# Exploring a minibinder interface, variant by variant

The target was a T9SS type A sorting domain-containing protein from a Bacteroidota bacterium.

Target sequence: MTTQSLFGQYVENYKLSQHRGTVVLNWTITTGNVCDGVDIERSSDSIHFQVIGSIPGVCGSASEPRNYTFVDTAKNLVRKYYYRLNLRSLGLTEIISIYIPAPSDGWVTVFPNPAQGLVWLRLNDRSYRDSITLVLYSVHSGMSHQMRLFLSEEIRIPLLLEPGIYFYTIRLDLGISKSGLLAIY

Starting minibinder sequence: NEEKEEIEEEFEELAEEFQEGEGDEGRLERIYRQLEKLIRRARKKGFSVRMLEAFKEVVKIFLERVRRRNQ

Backbone model:
Amino acid sequence: MTTQSLFGQYVENYKLSQHRGTVVLNWTITTGNVCDGVDIERSSDSIHFQVIGSIPGVCGSASEPRNYTFVDTAKNLVRKYYYRLNLRSLGLTEIISIYIPAPSDGWVTVFPNPAQGLVWLRLNDRSYRDSITLVLYSVHSGMSHQMRLFLSEEIRIPLLLEPGIYFYTIRLDLGISKSGLLAIY
Amino acid sequence: NEEKEEIEEEFEELAEEFQEGEGDEGRLERIYRQLEKLIRRARKKGFSVRMLEAFKEVVKIFLERVRRRNQ
């Protein structure tokens, strides 16, 4: 008995959605469990895929459809991602994609600017509430200050900077960032 | 404006690359030269280059430090 293609026989309701930059992948296995399990793969170029999650298989008789959900919690650097499922011995699904809107220019603000003494960060888009890395470089000396902060609604930078012009970068773990200049007087 | 967005994306990629490591002389030289090209593109289109120039000055300082260490 020969099977030409098993993908269409095994997977239904295969789709992507997103909420505030978080991608959700849904699918249904129509013949119940897949004994070998499933790897979830993601790519930024549709050519080079990386495994971002796995769901172990269950061996045995399975006659009822089974629904699956995978949440991709990675913070996104790019506007478009490509996904596929690797059903291992059953092969690969077709590639599907989703556009993720870039953060608005104002997702985070450094204020006041210019500042005398104290400086704060304001989170303007709650979907980017997360840990960040803040780095500041003195434009004149190259002296650097790096800190890891949890960006809630408003946080104070725990450092008093000497007067000068600083180049700063605020970065989420997956490379979404904002850079700018900060003047201290 | 599509050209301004491209410049901003390239700038942020260079800033990220710079921050991922201290970098060797070759890596810093490449970032510096790419910044120079990006600044010329921005000026040609009439975009502000203040932030790009400030970052270039920071990269220059780091590059000079590495060159002194390699003597």

All structures and binding outcomes described here were predicted by computation, not measured.

## Variant 1: Position 11

The first replacement was F to K at position 11, in the binder's first helix, where the phenylalanine had rested against target F167 and S179.

The variant came out far behind the starting design in the prediction, with no reliable bound structure. Trading an aromatic ring for a charged chain may have removed nonpolar support that this version of the binder needed.

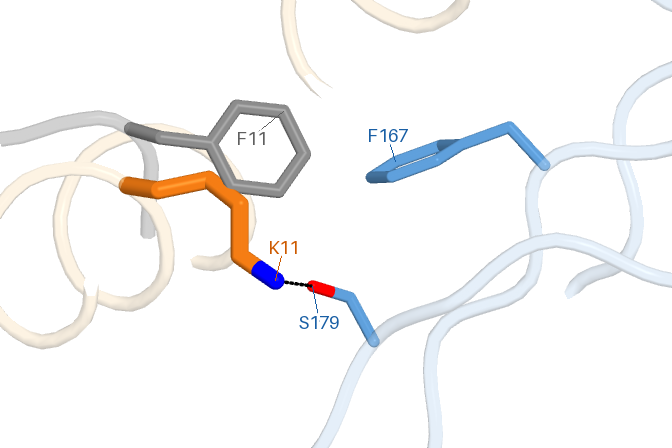
F to K at position 11 near target F167 and S179, with the old side chain in gray, the new one in orange and target residues in blue. These views use one predicted model apiece and draw its polar contacts as dashes; a bond that most other predictions lack is treated as absent in the text.

## Variant 2: Positions 16 and 65

This variant combined E to H at position 16 with R to Y at position 65. Binder E16, in helix 1, had formed a salt bridge with target R171, while R65, in helix 3, had hydrogen-bonded to the backbone of target S141.

The prediction put the pair far behind and could not place the binder with confidence. Disrupting either polar link could have been responsible.

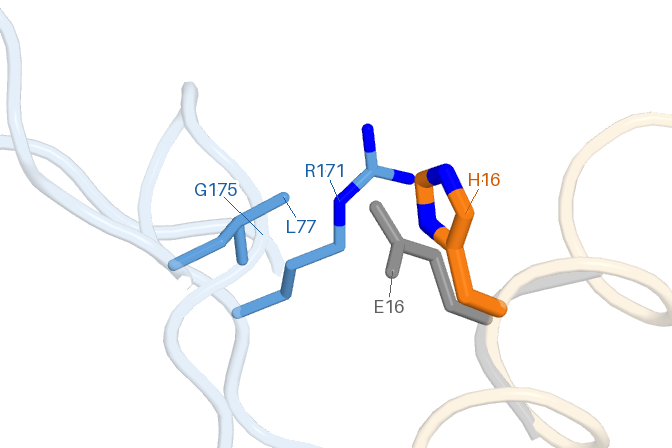
E to H at position 16, laid onto the earlier design's pose, with target L77, R171 and G175.

## Variant 3: Position 12

E to D at position 12 shortened an acidic side chain in helix 1. The glutamate had hydrogen-bonded to target S177 and S179, including the backbone of S179.

The result was about level with the starting design, which remained the running best. Binder D12 made no lasting target contact, and binder Q19 lost its packing against target V135 and Y137. Aspartate was probably too short to keep the hydrogen bonds, but they appeared dispensable here.

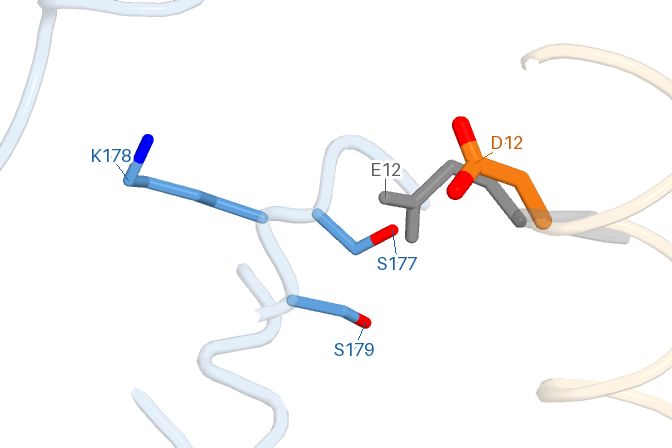
E to D at position 12, beside target S177, K178 and S179.

## Variant 4: Position 61

In helix 3, I to Y at position 61 replaced a side chain that had lain against target S141 and G142.

This one finished far behind in the prediction, and no dependable binding arrangement emerged. Tyrosine's large ring may have fitted poorly so close to the target's backbone.

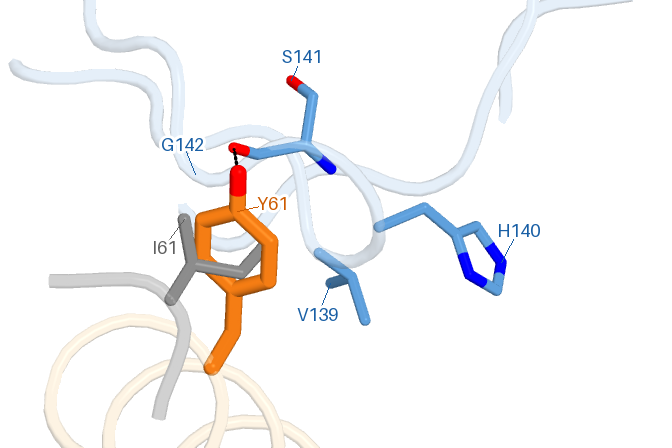
I to Y at position 61, with target V139 through G142.

## Variant 5: Positions 15 and 65

A to Q at position 15 was paired with R to P at position 65. The alanine, in helix 1, had only grazed target F167, T169 and S179, and the arginine had hydrogen-bonded to target S141's backbone.

The variant came out far behind, without a trustworthy model of the complex. Glutamine may have been too long or polar for its site, while proline tends to disrupt helices and cannot donate arginine's hydrogen bond. Their effects could not be separated.

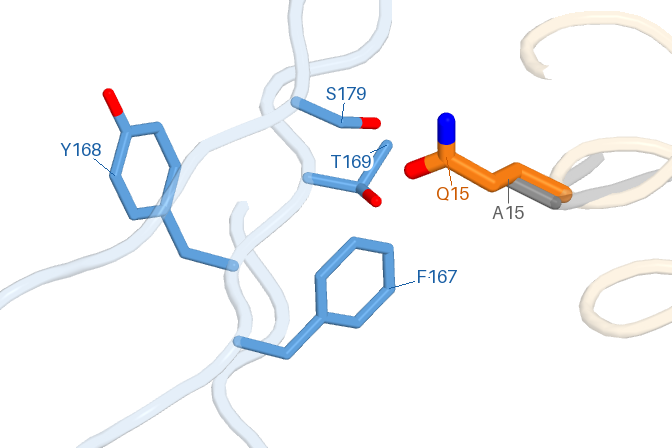
A to Q at position 15, overlaid on the earlier design's pose, with target F167, Y168, T169 and S179.

## Variant 6: Position 62

Next came F to M at position 62, in helix 3, where the ring had packed against target Y137 and G142.

Methionine left the design far behind in the prediction, and its placement on the target became uncertain. Although still hydrophobic, a flexible chain was probably a poor substitute for a flat ring next to the target's tyrosine.

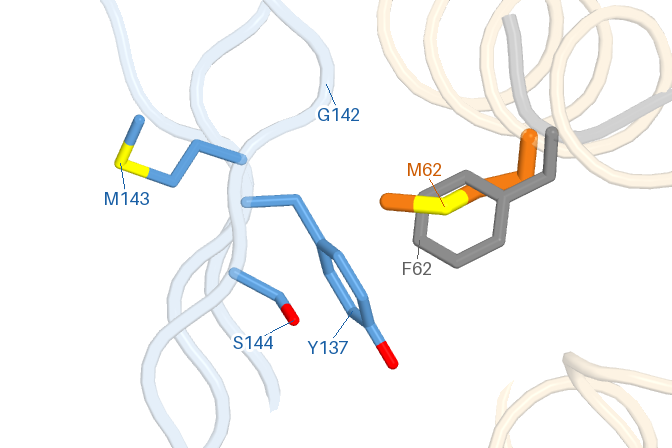
F to M at position 62, near target Y137, G142, M143 and S144.

## Variant 7: Positions 57 and 69

Helix 3 received E to R at position 57 and R to A at position 69. The glutamate had just brushed target V139, and the original arginine had made no consistent target contact.

Together they came out ahead in the prediction and were carried forward. Binder R57 packed against target V139, while A69 stayed out of contact. Elsewhere, binder E22 gained a hydrogen bond and packing with target Y137, binder Q19 lost its packing there, and binder E12 settled against target S179. Arginine's long stem may have covered the valine better, though neither replacement was tested alone.

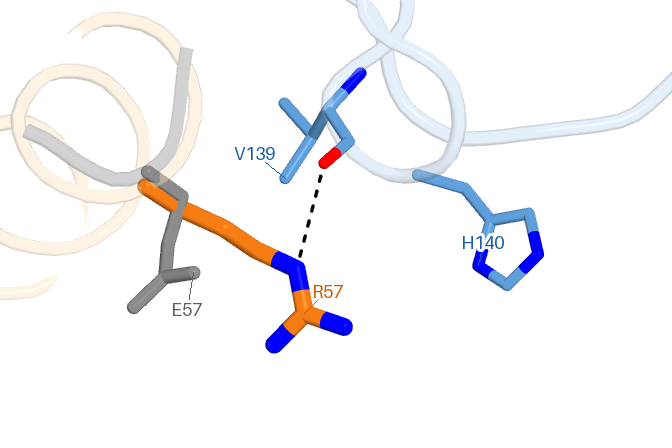
E to R at position 57, with target V139 and H140.

## Variant 8: Position 51

M to I at position 51 altered a helix 3 residue that, in the running best, had touched target G180 and L181.

The prediction placed this variant ahead, making it the new running best. Isoleucine kept both contacts and also reached target F167, although packing was lost between binder E12 and target S179, and between binder A54 and target V139. A less flexible, branched side chain plausibly suited this nonpolar patch.

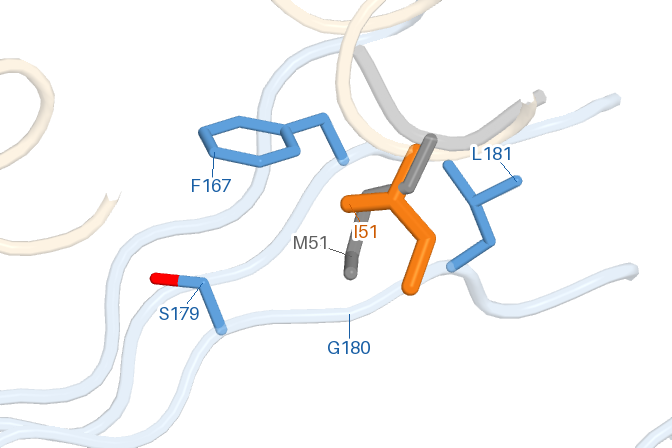
M to I at position 51, among target F167, S179, G180 and L181.

## Variant 9: Position 11

F to K at position 11 was tried again, now in a binder carrying R57, A69 and I51. The phenylalanine had still been packed against target F167 and S179.

This time lysine came out ahead in the prediction and was kept. It hydrogen-bonded to both the side chain and backbone of target S179. Binder E12 regained its packing on that serine, and binder Q19 gained a hydrogen bond to target Y137. The intervening replacements may have secured the interface enough for a polar contact to be worth more than the ring. The same replacement thus had opposite effects in two closely related binders.

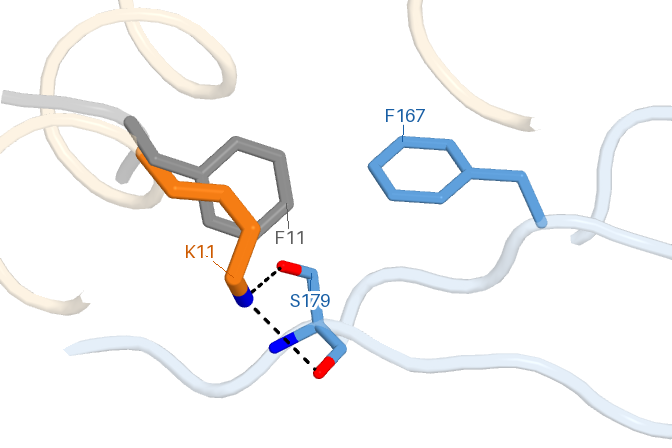
F to K at position 11, alongside target F167 and S179.

## Variant 10: Position 51

I to L at position 51 moved a side-chain branch without changing size. In the running best, the isoleucine had sat against target F167 and G180.

Leucine fell far behind in the prediction. It touched both residues and target L181 too, while binder K11 lost its hydrogen bond to the backbone of target S179. These contacts did not readily explain so large a drop, though precise shape may have mattered.

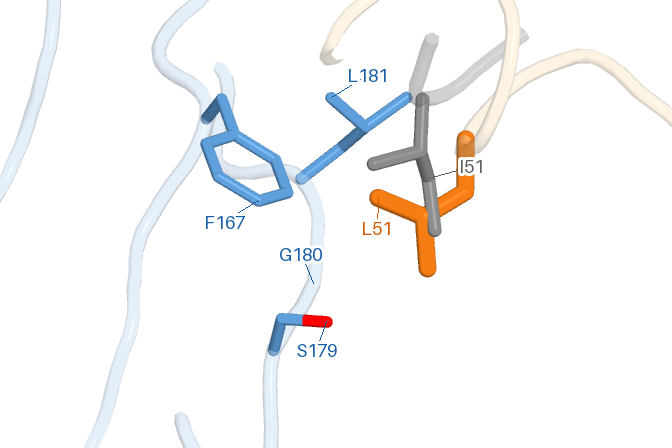
I to L at position 51, with target F167, S179, G180 and L181.

## Variant 11: Position 55

F to W at position 55 enlarged an aromatic residue in helix 3 that had leaned on target F167.

In the prediction, the variant landed far behind and lacked a convincing docked structure. The bigger ring system probably did not fit the space that phenylalanine had occupied.

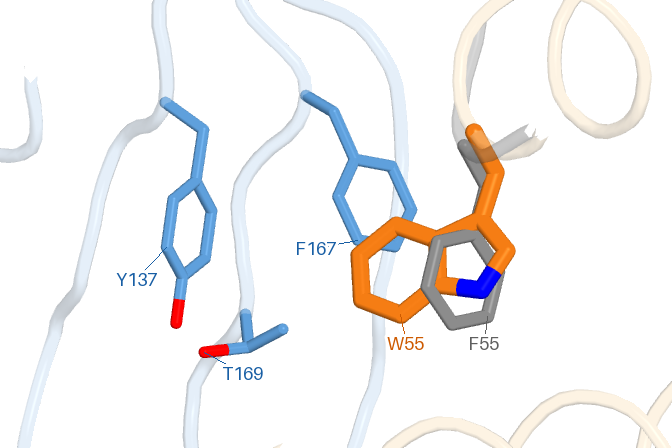
F to W at position 55, superimposed on the earlier design's pose, with target Y137, F167 and T169.

## Variant 12: Positions 8 and 61

This variant joined E to D at position 8 with I to L at position 61. The glutamate, in helix 1, had scarcely reached target S179, and the isoleucine had covered target S141 and G142.

It came out far behind the running best. Binder D8 had no persistent target contact, and L61 kept isoleucine's partners. Binder R65 shifted its backbone hydrogen bond from target S141 to G142 and stopped packing on that glycine. Altered branching may have displaced the arginine, but a cost from D8 could not be excluded.

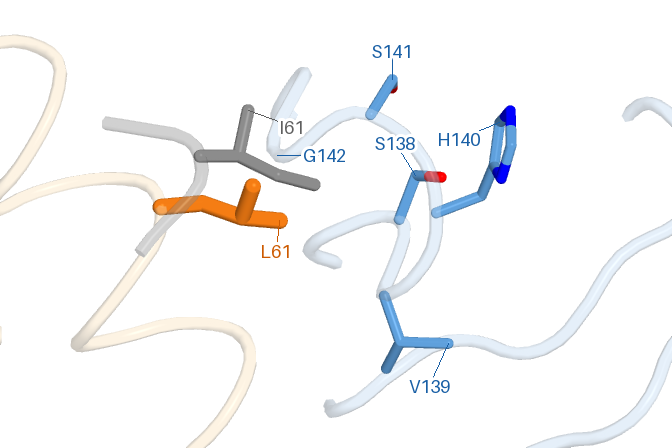
I to L at position 61, beside target S138 through G142.

## Variant 13: Positions 11 and 12

K to M at position 11 and E to V at position 12 made neighboring binder residues nonpolar. Both had hydrogen-bonded to target S179, and the glutamate had also bonded to target S177 and packed against K178.

The pair came out behind in the prediction. Methionine only skimmed target S179, and valine rested on target S177. New contacts elsewhere, including a hydrogen bond from binder E16 to target S177, apparently did not compensate. Since variant 3 had tolerated losing the glutamate's bonds, the lysine was a plausible suspect, though that comparison involved a different background.

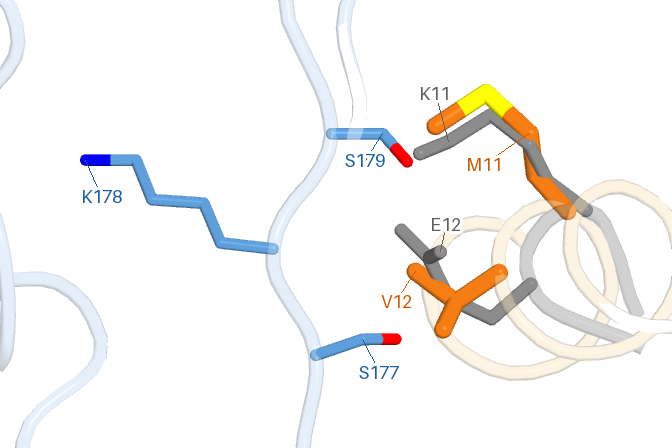
K to M at position 11 and E to V at position 12, with target S177, K178 and S179.

## Variant 14: Position 37

K to R at position 37 exchanged one positive residue for another in helix 2, where the lysine had made no sustained contact with the target.

The prediction was essentially unchanged, and the replacement was not adopted. Arginine did not engage the target either, which likely explained the tie.

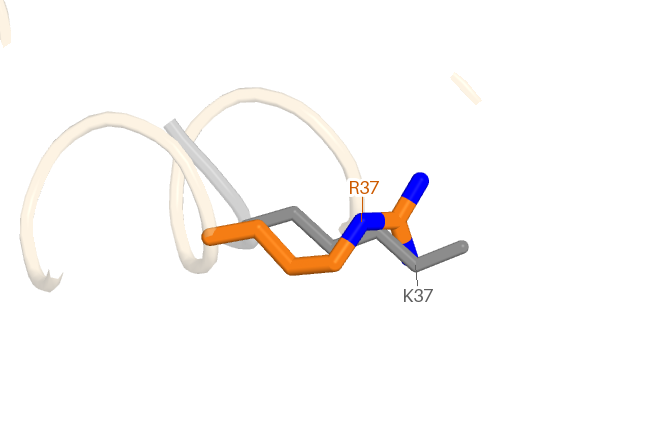
K to R at position 37, with no target residue near enough to draw.

## Variant 15: Positions 18 and 22

F to Y at position 18, in helix 1, accompanied E to D at position 22, in a binder loop. Both original residues had engaged target Y137, the phenylalanine through packing and the glutamate through a hydrogen bond.

The variant ended far behind in the prediction, and the binder shifted on the target. Its Y18 still met target Y137, but D22 lost contact. Binder Q19 also lost its hydrogen bond to that tyrosine and its packing on target T169. Either aspartate's shorter reach or the added hydroxyl could have unsettled the arrangement.

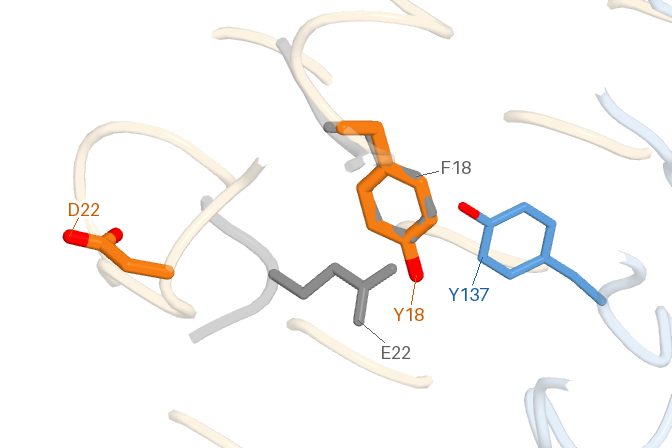
F to Y at position 18 and E to D at position 22 near target Y137, with the old binder laid onto the new pose.

## Variant 16: Positions 15 and 37

A to V at position 15 was combined with K to R at position 37. The alanine had made only glancing contact with target F167, T169 and R171, and the lysine had no regular target partner.

This combination came out ahead in the prediction and became the running best. Binder V15 packed against target F167 and T169, while R37 remained uninvolved. Because the arginine alone had changed little, valine probably supplied the gain by filling a small gap. The gain came despite binder K11 losing its backbone hydrogen bond, and E12 its packing, at target S179.

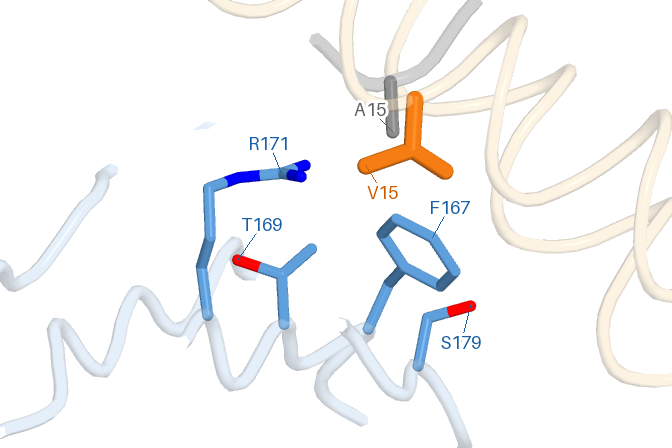
A to V at position 15, among target F167, T169, R171 and S179.

## Variant 17: Position 54

A to L at position 54 added bulk in helix 3, where the alanine had nestled against target L181.

The prediction left this variant far behind. Leucine touched target V139 as well as L181, and binder R57 gained packing on the same valine. The extra contacts did not account for the decline, although crowding at a site already filled by alanine was one possibility.

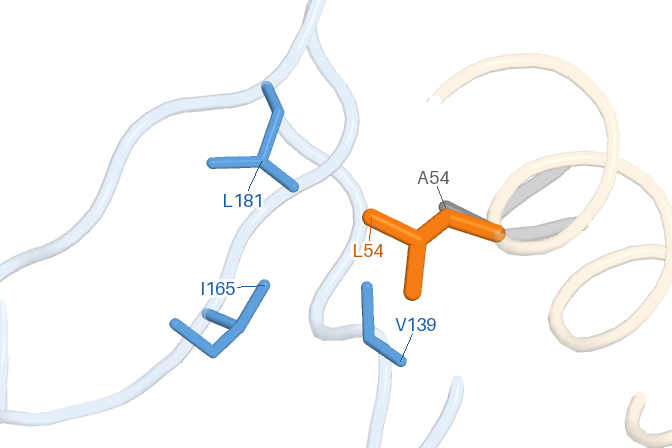
A to L at position 54, with target V139, I165 and L181.

## Variant 18: Positions 57 and 61

R to D at position 57 came with I to H at position 61. In the running best, the arginine had lightly touched target V139, and the isoleucine had lain against target S141 and G142.

The variant came out behind in the prediction. Aspartate packed against target V139, while histidine hydrogen-bonded to the backbone of target V139 and H140 and contacted H140 through G142. Binder F62 lost its contact with target G142. The charge reversal, or the cost of burying a polar ring, may have outweighed the new bonds.

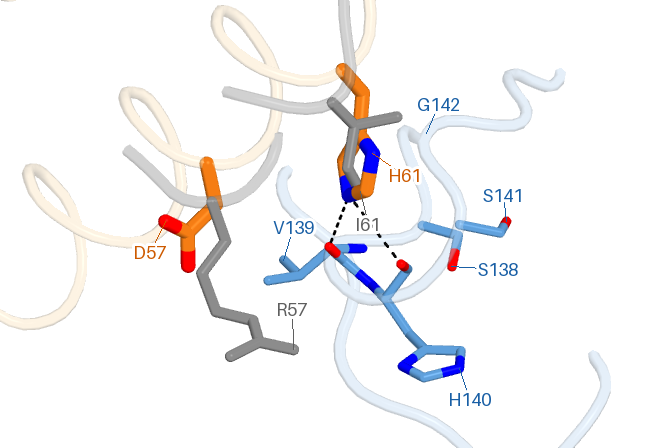
R to D at position 57 and I to H at position 61, with target S138 through G142.

## The overall best design

Variant 16 was the overall best, far ahead of the start in the prediction and with a confidently modelled interface. It carried F to K at position 11, A to V at position 15, K to R at position 37, M to I at position 51, E to R at position 57 and R to A at position 69.

Final sequence: NEEKEEIEEEKEELVEEFQEGEGDEGRLERIYRQLERLIRRARKKGFSVRILEAFKRVVKIFLERVRRANQ

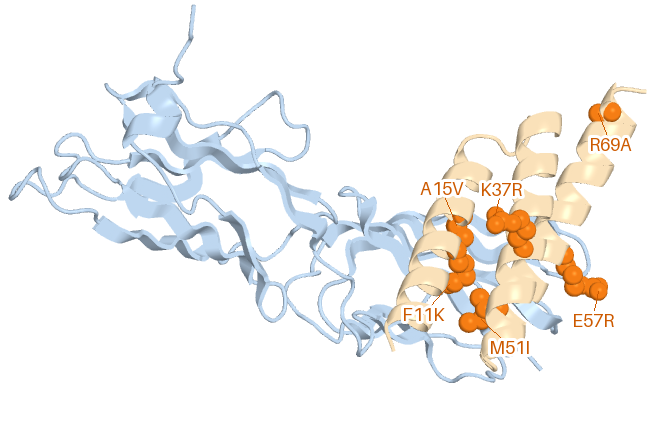
The final complex, with the target in pale blue, the binder in pale orange and side chains that differ from the start as orange spheres.

## What this target wants from a binder

The predictions favored closely fitted nonpolar side chains on binder helices 1 and 3. Around target F167 and L181, that meant valine at binder position 15, isoleucine at 51, alanine at 54 and phenylalanine at 55. Along target Y137 through G142, binder F18, V58, I61 and F62 supplied the packing.

Long polar side chains completed the favored interface: binder K11 and E12 at target S179, binder Q19 and E22 at target Y137, and binder R65 at the backbone of target S141. Lysine at 11 helped only after other replacements were in place, and binder R57 and A69 were supported only as a pair.

The predictions argued against leucine at binder positions 51 or 54, tryptophan at 55, tyrosine at 61 and methionine at 62. Paired replacements also cast doubt on removing the polar groups at 11 and 12, shortening 22 or replacing 65. Overall, side-chain shape and context appeared to matter more for predicted binding than simply adding contacts.